Substitutions in a minibinder for an RNA polymerase sigma factor

A tryptophan, flanked in sequence by a tyrosine and a phenylalanine, was the landmark of the site on this target, an RNA polymerase sigma factor from Oscillospiraceae. The binder was a 68-residue miniprotein with three helices and two strands. All structures and binding effects described here were computed, and none was tested experimentally.

Target sequence: MEDSKIIELYESRDQQAISQSDMKYGGYCYSVGYNILGVREDTEECVNETWLRAWNSIPPQKPRMLSAFFGRITRNIAFDRYRASKAAKRGKGEIAAVLEELDECIPDNDTTESLCDGRHLEGLINEFLGELQERDRNIFLQRYWFAVPIKEISKKYAMNLNTVKASLFRSRNKLKALLEKEGVLL

Starting binder: MTIEELVRLRVELFKEAGATKEQLRILMFIILPYLNTLDENGDVSYKKMSDERRERVEEVFEDIEEDW

Predicted complex (target, then binder):
Amino acid sequence: MEDSKIIELYESRDQQAISQSDMKYGGYCYSVGYNILGVREDTEECVNETWLRAWNSIPPQKPRMLSAFFGRITRNIAFDRYRASKAAKRGKGEIAAVLEELDECIPDNDTTESLCDGRHLEGLINEFLGELQERDRNIFLQRYWFAVPIKEISKKYAMNLNTVKASLFRSRNKLKALLEKEGVLL
Amino acid sequence: MTIEELVRLRVELFKEAGATKEQLRILMFIILPYLNTLDENGDVSYKKMSDERRERVEEVFEDIEEDW
Repeated sequence: MEDSKIIELYESRDQQAISQSDMKYGGYCYSVGYNILGVREDTEECVNETWLRAWNSIPPQKPRMLSAFFGRITRNIAFDRYRASKAAKRGKGEIAAVLEELDECIPDNDTTESLCDGRHLEGLINEFLGELQERDRNIFLQRYWFAVPIKEISKKYAMNLNTVKASLFRSRNKLKALLEKEGVLL
Repeated sequence: MTIEELVRLRVELFKEAGATKEQLRILMFIILPYLNTLDENGDVSYKKMSDERRERVEEVFEDIEEDW
């Protein structure tokens, strides 16, 4: 269905606006919410709230691109839920855990300043990633870029928890060794 | 979700969590070779990004670095 026709459903107070929005943009909004919240049930709630807020905003708003409009609403809800969860968890969350683990292989600011030479650092990271086996590389990306909990990585790849932890430990050590080697040579 | 949208969301989350500039650079370079190879399950394969798409992603990283 065209965006203009979906907007007409909202303006006429036709509840098909919600079902049509979910059919066309539900997957996109889910991706936005999941990339912030990392939990299926929380993301589903976020997407459902997106439709409710859109229902209460159109009219009088007349968005030109529904993808941008819905994506912005979903992102705002997801960040609000993320912040509330962070405060309730006494400042510890999965992103914070990921950053702490990364710091163990990447020294403090004094050392990392020598590694801030853009293309040199990019070349080192690319070399590191190229040395990993494909599954270890995917596990590393899931953990450190997407901040996926280790238990969810275990489920995703049908690996026991300790095997995932061992993969991450080995990969971090390879990165650490590469960064230390280059830092020593300078 | 577009590659640009994904990168911007992840960077915003990392900044919200207190990531340093050095941490952000490393994280962005970790994902850079694989962004255009993401499948619907979030898995990547080890394949090089096309030069055109790499340039587009590098422009996003430059914008992010200028604003943080």

In the starting model, that tryptophan, W145, met binder residues R10, F14, L27 and I31. The binder's first helix also lay along target V32, F79, Y82 and I95, its second helix along target L102, I106 and I125, and its strands against target L141 and F146. Each variant was compared with its parent, the best design up to that point, and only an improvement was carried forward.

The predicted outcome of L9R with D43Q for target engagement was essentially no change. Binder L9, in the first helix, had rested on target V32, I36 and R75, while D43, in the second strand, had paired with target K156 and hydrogen-bonded to Y157. Neither replacement found a lasting partner, and binder M1 also let go. The contacts did not explain why these losses were tolerated.

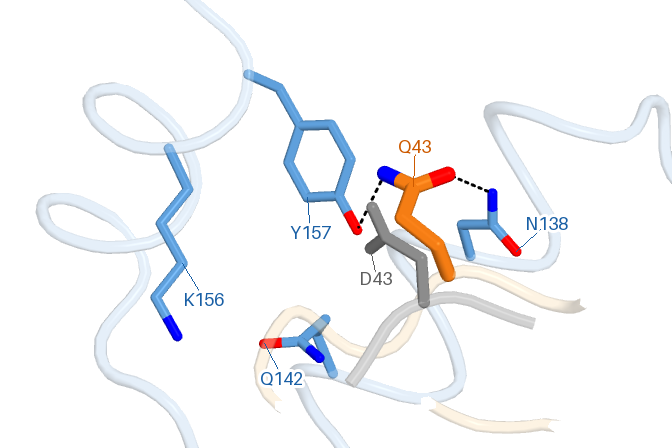
Binder D43Q near target K156 and Y157, with the old side chain gray, the new one orange and target residues blue. The close-ups each come from a single predicted structure, whose polar contacts are dashed; some don't hold up in repeat predictions, and the text doesn't count them.

For Q23Y with I30W, the modelled binding outcome against the parent was a loss. Both lay in the second helix. Tyrosine reached target I106 but gave up glutamine's hydrogen bond to D103. Tryptophan exchanged target F140 for L102, which binder L27 stopped touching. The large rings may have fitted this surface poorly.

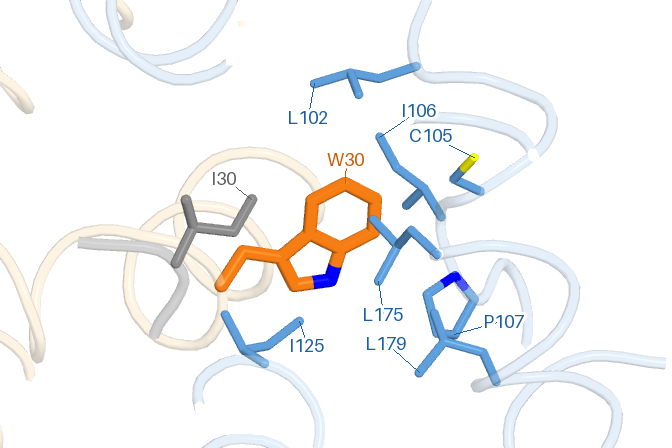
Binder I30W among target L102, I106 and I125.

Q23L with Y46R was expected to strengthen the complex, and this variant became the parent. Leucine lost the hydrogen bond to target D103 but settled against L99, L102, D103 and I106, a largely nonpolar patch suited to it. In the second strand, binder R46 put a positive charge near target R137, where tyrosine had packed. Leucine therefore seemed the likelier contributor, though it was not tested alone.

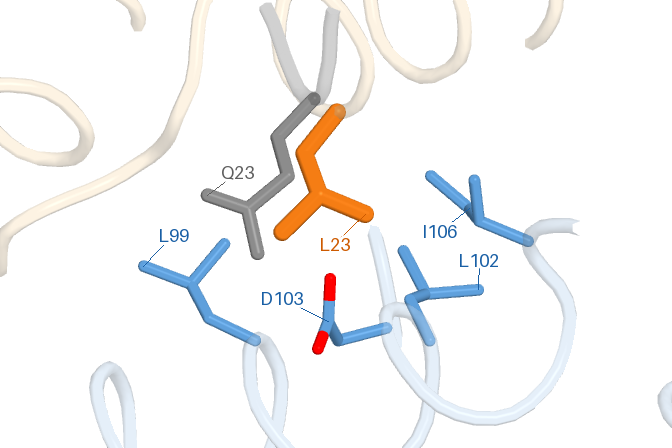
Binder Q23L with target L99, L102, D103 and I106.

The variant combining L13I, F14T, L23P and R54K showed a large loss in predicted affinity. In the parent, binder L13, F14 and L23 had covered hydrophobic target residues including Y82, I95, L99 and W145, and binder R54 had paired with target E122. The variant could not be placed reliably, so its contacts were unknown. Proline and β-branched residues tend to destabilize helices, which offered one possible cause.

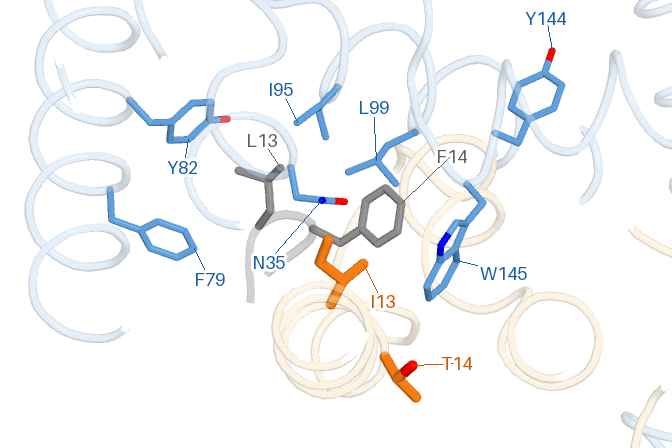
Binder L13I and F14T, laid onto the parent's pose, near target F79, Y82, I95 and W145.

With L13A and L23A in place, the binder was predicted to hold the target more loosely. Binder L13 had spanned target I36, F79, Y82 and I95, whereas alanine only grazed I95. Binder A23 likewise just reached target I106. Alanine favors helices, so lost hydrophobic packing was a more plausible cause than a damaged fold.

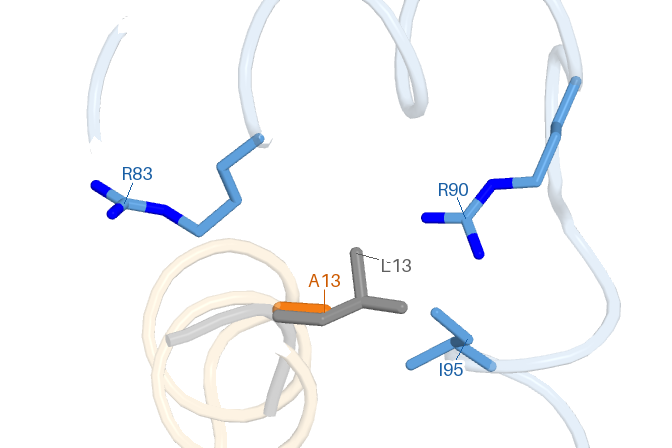
Binder L13A near target R83, R90 and I95, with the parent laid onto the new pose.

The computed outcome of L23Q with Y34R was weaker engagement. Glutamine hydrogen-bonded to the backbone of target L99 but left the rest of leucine's patch. In the first strand, binder Y34 had lain against target L129, R137 and L141 and hydrogen-bonded to R137, while arginine merely brushed target N126. Either retreat from nonpolar surface could have been responsible.

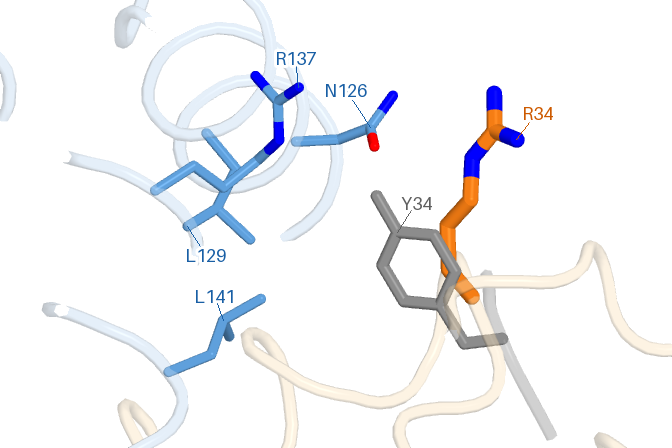
Binder Y34R with target N126, L129, R137 and L141.

Relative to the parent, E22N with R54N was predicted to be a wash. In the second helix, binder N22 removed a negative charge near target E113 and hydrogen-bonded to the backbone of target L186. In the third, binder N54 gave up the salt bridge to target E122. The effects may have cancelled, or both may have been small.

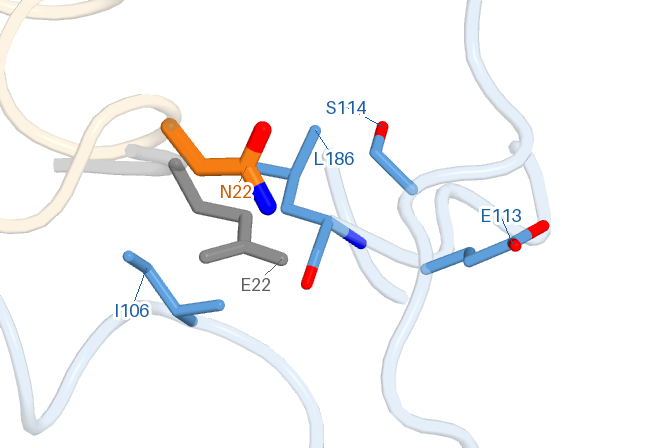
Binder E22N near target E113, S114 and L186.

L13A with F29S was expected to weaken the complex greatly. Alanine again lost most of leucine's packing, and binder E16 lost its salt bridge to target R83. In the second helix, the F29 ring had covered target G118, L121, E122 and I125, of which serine kept only I125. Thinning both helices at once may have been too much for this parent, but serine's own share was unclear.

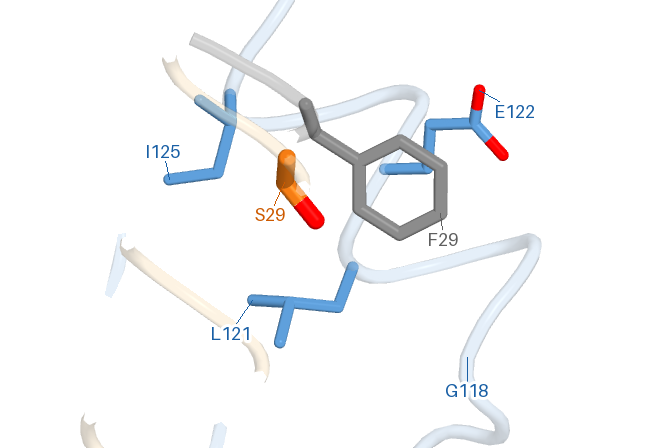
Binder F29S with target G118, L121, E122 and I125.

The variant carrying M1S and R10Y suffered a large loss in computed affinity. Serine released target Y28 and V32. Binder R10, in the first helix, had hydrogen-bonded to target N35 while lying against W145 and F146. Tyrosine engaged only W145, the binder shifted, and its F14 came away from that tryptophan. Arginine's long stem and hydrogen-donating tip may have helped set the pose.

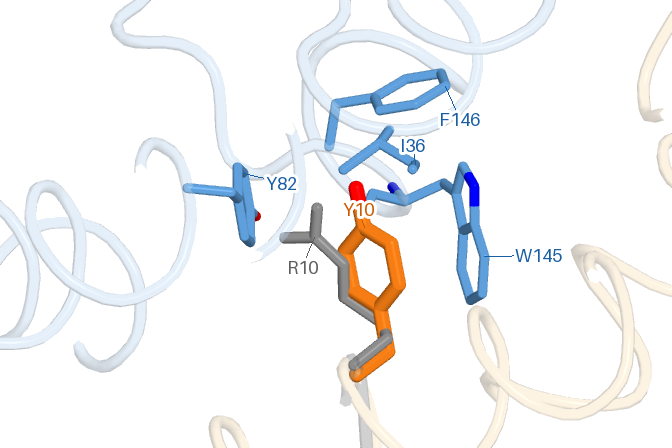
Binder R10Y near target I36, W145 and F146, with the parent laid onto the new pose.

Given I30V, I31A, N41W and V44L, the binder was modelled to bind about as before. The smaller V30 kept target I125 and F140 and added L141, A31 still met target W145, and L44 still met target L141. In the binder's loop, W41 lost a backbone hydrogen bond to target K156. The aliphatic exchanges preserved their partners, which probably explained the tolerance.

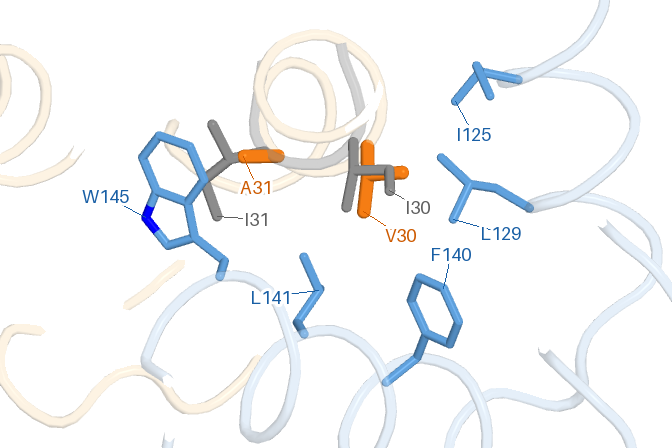
Binder I30V and I31A with target I125, F140, L141 and W145.

The predicted outcome of I30M with N36V was improved engagement, and both passed into the new parent. Methionine left target I125 and reached L102, L141 and Y144 while keeping F140, as a flexible, unbranched chain can in an irregular pocket. In the first strand, binder N36 had lacked a stable partner, whereas valine lay against target L141 and F146. Both added hydrophobic packing, and the credit could not be divided.

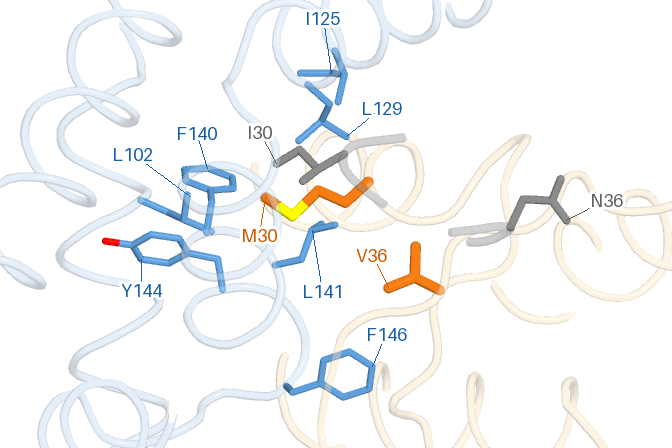
Binder I30M and N36V with target L102, F140, L141, Y144 and F146.

Against this parent, the modelled outcome for E22D, L27E, F29Y and I31Y was a loss in binding. All lay in the second helix. The tyrosines kept their predecessors' partners, but binder D22 slipped off target L186, and E27 lost target L102 while staying on W145. A carboxylate in that hydrophobic setting was a reasonable suspect, since burying a charge strips away its water.

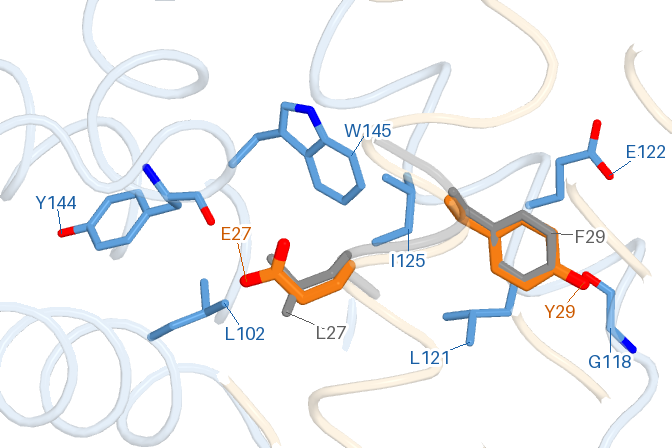
Binder F29Y and L27E with target L102, L121, I125 and W145.

E16W with L32Y was expected to weaken the complex. In the first helix, tryptophan replaced a salt bridge to target K86 with packing against Y82 and R83. The loop tyrosine kept its backbone hydrogen bond to target N126 and added contact with E122, while binder M30 lost target L141. The added aromatic surface apparently did not repay what was lost.

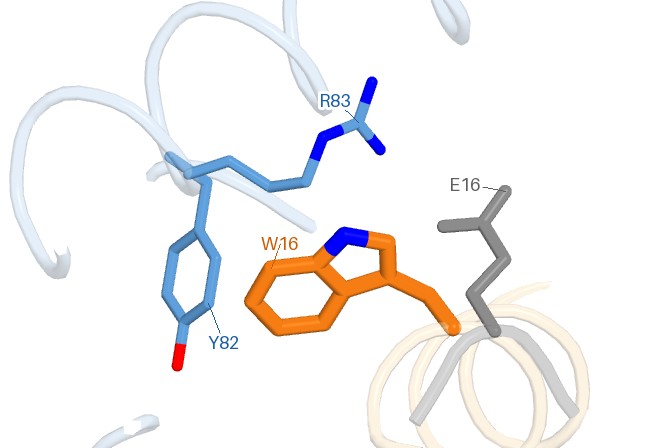
Binder E16W beside target Y82 and R83, with the parent laid onto the new pose.

The variant with L23Q and L38P lost predicted affinity. Glutamine again withdrew to target L99. In the first strand, binder L38 had made backbone hydrogen bonds to target S31 and N35 and touched the target's Y34 and F146. Proline, which has no backbone NH to donate, kept none of these contacts. Either substitution could have accounted for the result.

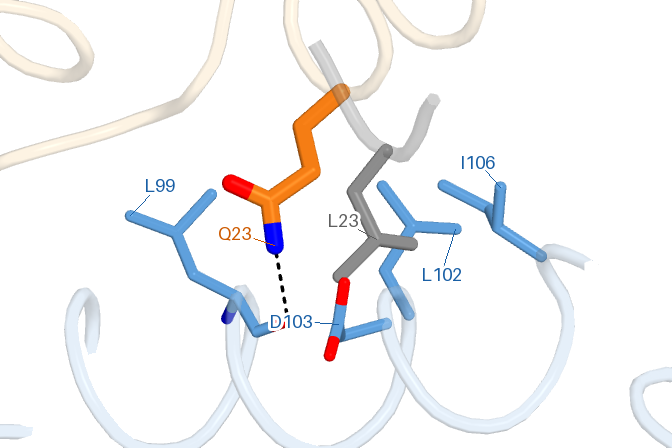
Binder L23Q with target L99, L102, D103 and I106.

Once A19S and Y34F were introduced, the binder was predicted to bind far more loosely. Binder A19, in the loop between the first two helices, had sat on target L99, and binder Y34 had only skimmed target N126 in this parent. No dependable placement emerged for the variant, and the old contacts did not explain so large an effect from such small changes.

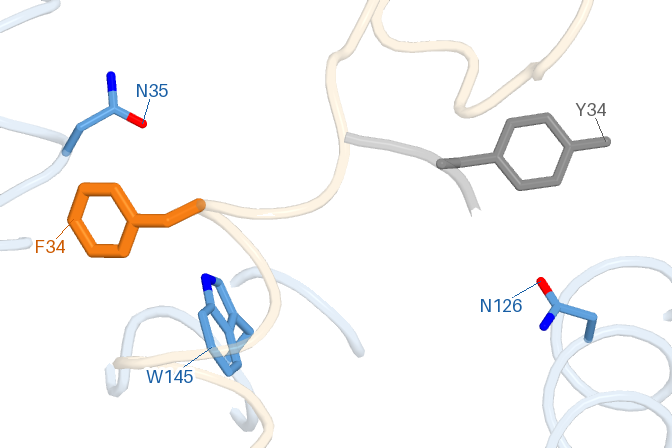
Binder Y34F, laid onto the parent's pose, near target N35, N126 and W145.

The computed outcome of L13K with F61R was a large loss of engagement. Lysine kept target I95 but lost Y82, and arginine, in the third helix, gave up a glancing contact with target W145. Binder L23 and M30 also shed contacts. Charge probably suited the nonpolar surroundings of position 13 badly, although replacing F61 might also have disturbed the binder's own core.

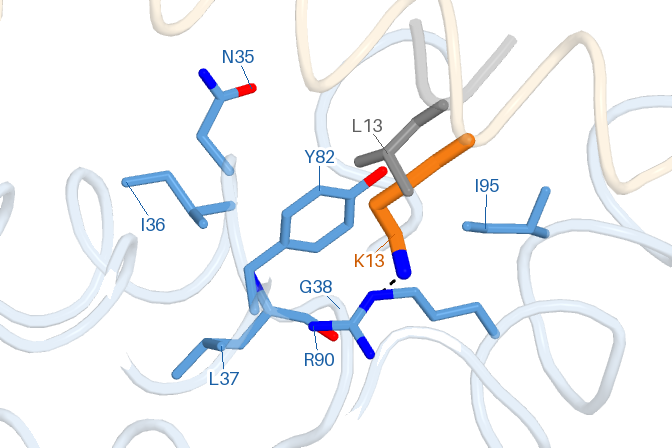
Binder L13K near target I36, Y82, R90 and I95.

For R10Q, M30I, V36N and R46Y together, predicted binding fell far below the parent's. Binder R10 had hydrogen-bonded to the backbones of target N35, I36 and F146, whereas the shorter glutamine bonded to target Y82 and W145. The other substitutions restored starting residues: I30 lost target L102, L141 and Y144, N36 lost valine's packing, and Y46 kept only target R137. Those reversals prevented blaming glutamine alone.

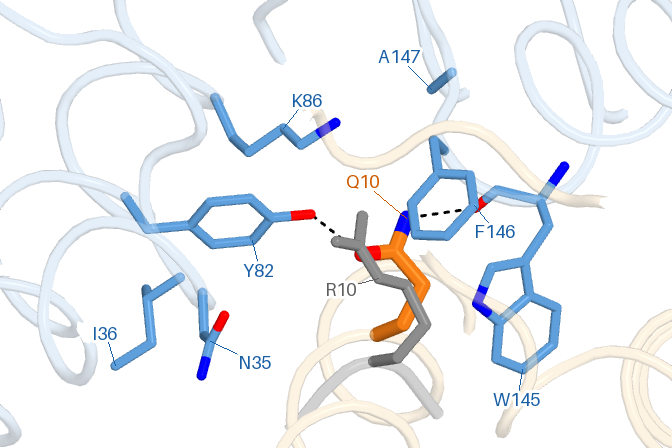
Binder R10Q with target N35, I36, Y82, W145 and F146.

K21P, F29S, I31V and L38K together were expected to strengthen the complex, and all were kept. Binder position 21 had no lasting target contact before or after, and V31 stayed on target W145. Binder S29 retained target L121 and I125 and gained a backbone hydrogen bond to N126. Binder K38 traded backbone bonds to target S31 and N35 for a hydrogen bond to Q142, still touching F146, while binder M1 and E5 engaged target Y28. The new polar contacts may have helped. F29S had earlier appeared in a large predicted loss alongside L13A, a reminder that a combined result cannot be assigned to one substitution.

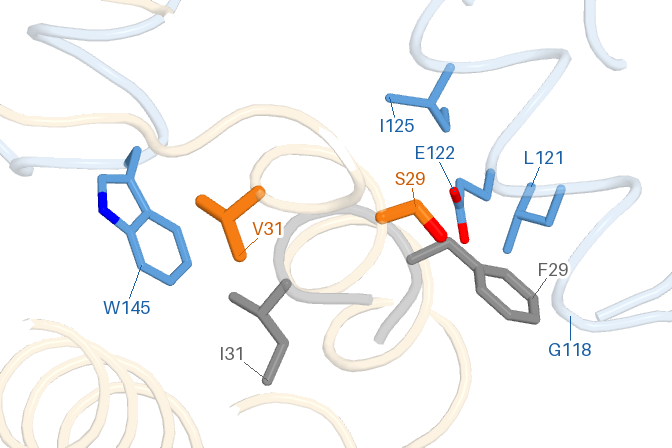
Binder F29S and I31V with target L121, I125 and W145.

This variant was the best overall and was predicted to bind far better than the starting design. It carried K21P, Q23L, F29S, I30M, I31V, N36V, L38K and Y46R.

Final binder: MTIEELVRLRVELFKEAGATPELLRILMSMVLPYLVTKDENGDVSRKKMSDERRERVEEVFEDIEEDW

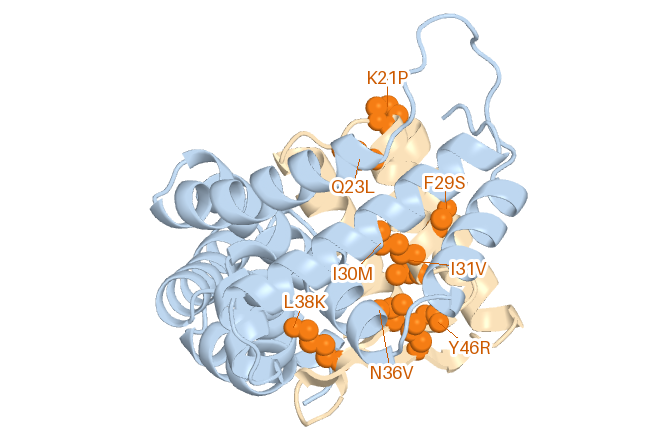
The final complex, with the target pale blue, the binder pale orange and side chains that differ from the start as orange spheres.

Taken together, the predictions favored a binder that surrounded target W145 and its neighboring hydrophobic patches with well-fitted nonpolar side chains. In the binder's first helix, that meant leucine at 13 against target Y82 and I95, with phenylalanine at 14 and the long stem of arginine at 10 against W145. In the second helix, it meant leucine at 23 for target L99, L102 and I106, leucine at 27 for L102 and W145, and methionine at 30 for L102 and F140. In the strands, aliphatic residues at 36 and 44 covered target L141 and F146. Binder position 31 accepted small aliphatic residues, and 29 and 38 could be polar in the final setting.

The predictions disfavored variants that shortened or charged position 13, replaced R10 or L23, charged position 27, put tryptophan at 16 or 30, or put proline at the contacting positions 23 and 38. The mild-looking pair A19S and Y34F was also strongly disfavored, whereas the salt bridges from binder D43 and R54 appeared more dispensable. Because every variant combined substitutions, each of these preferences remained an inference.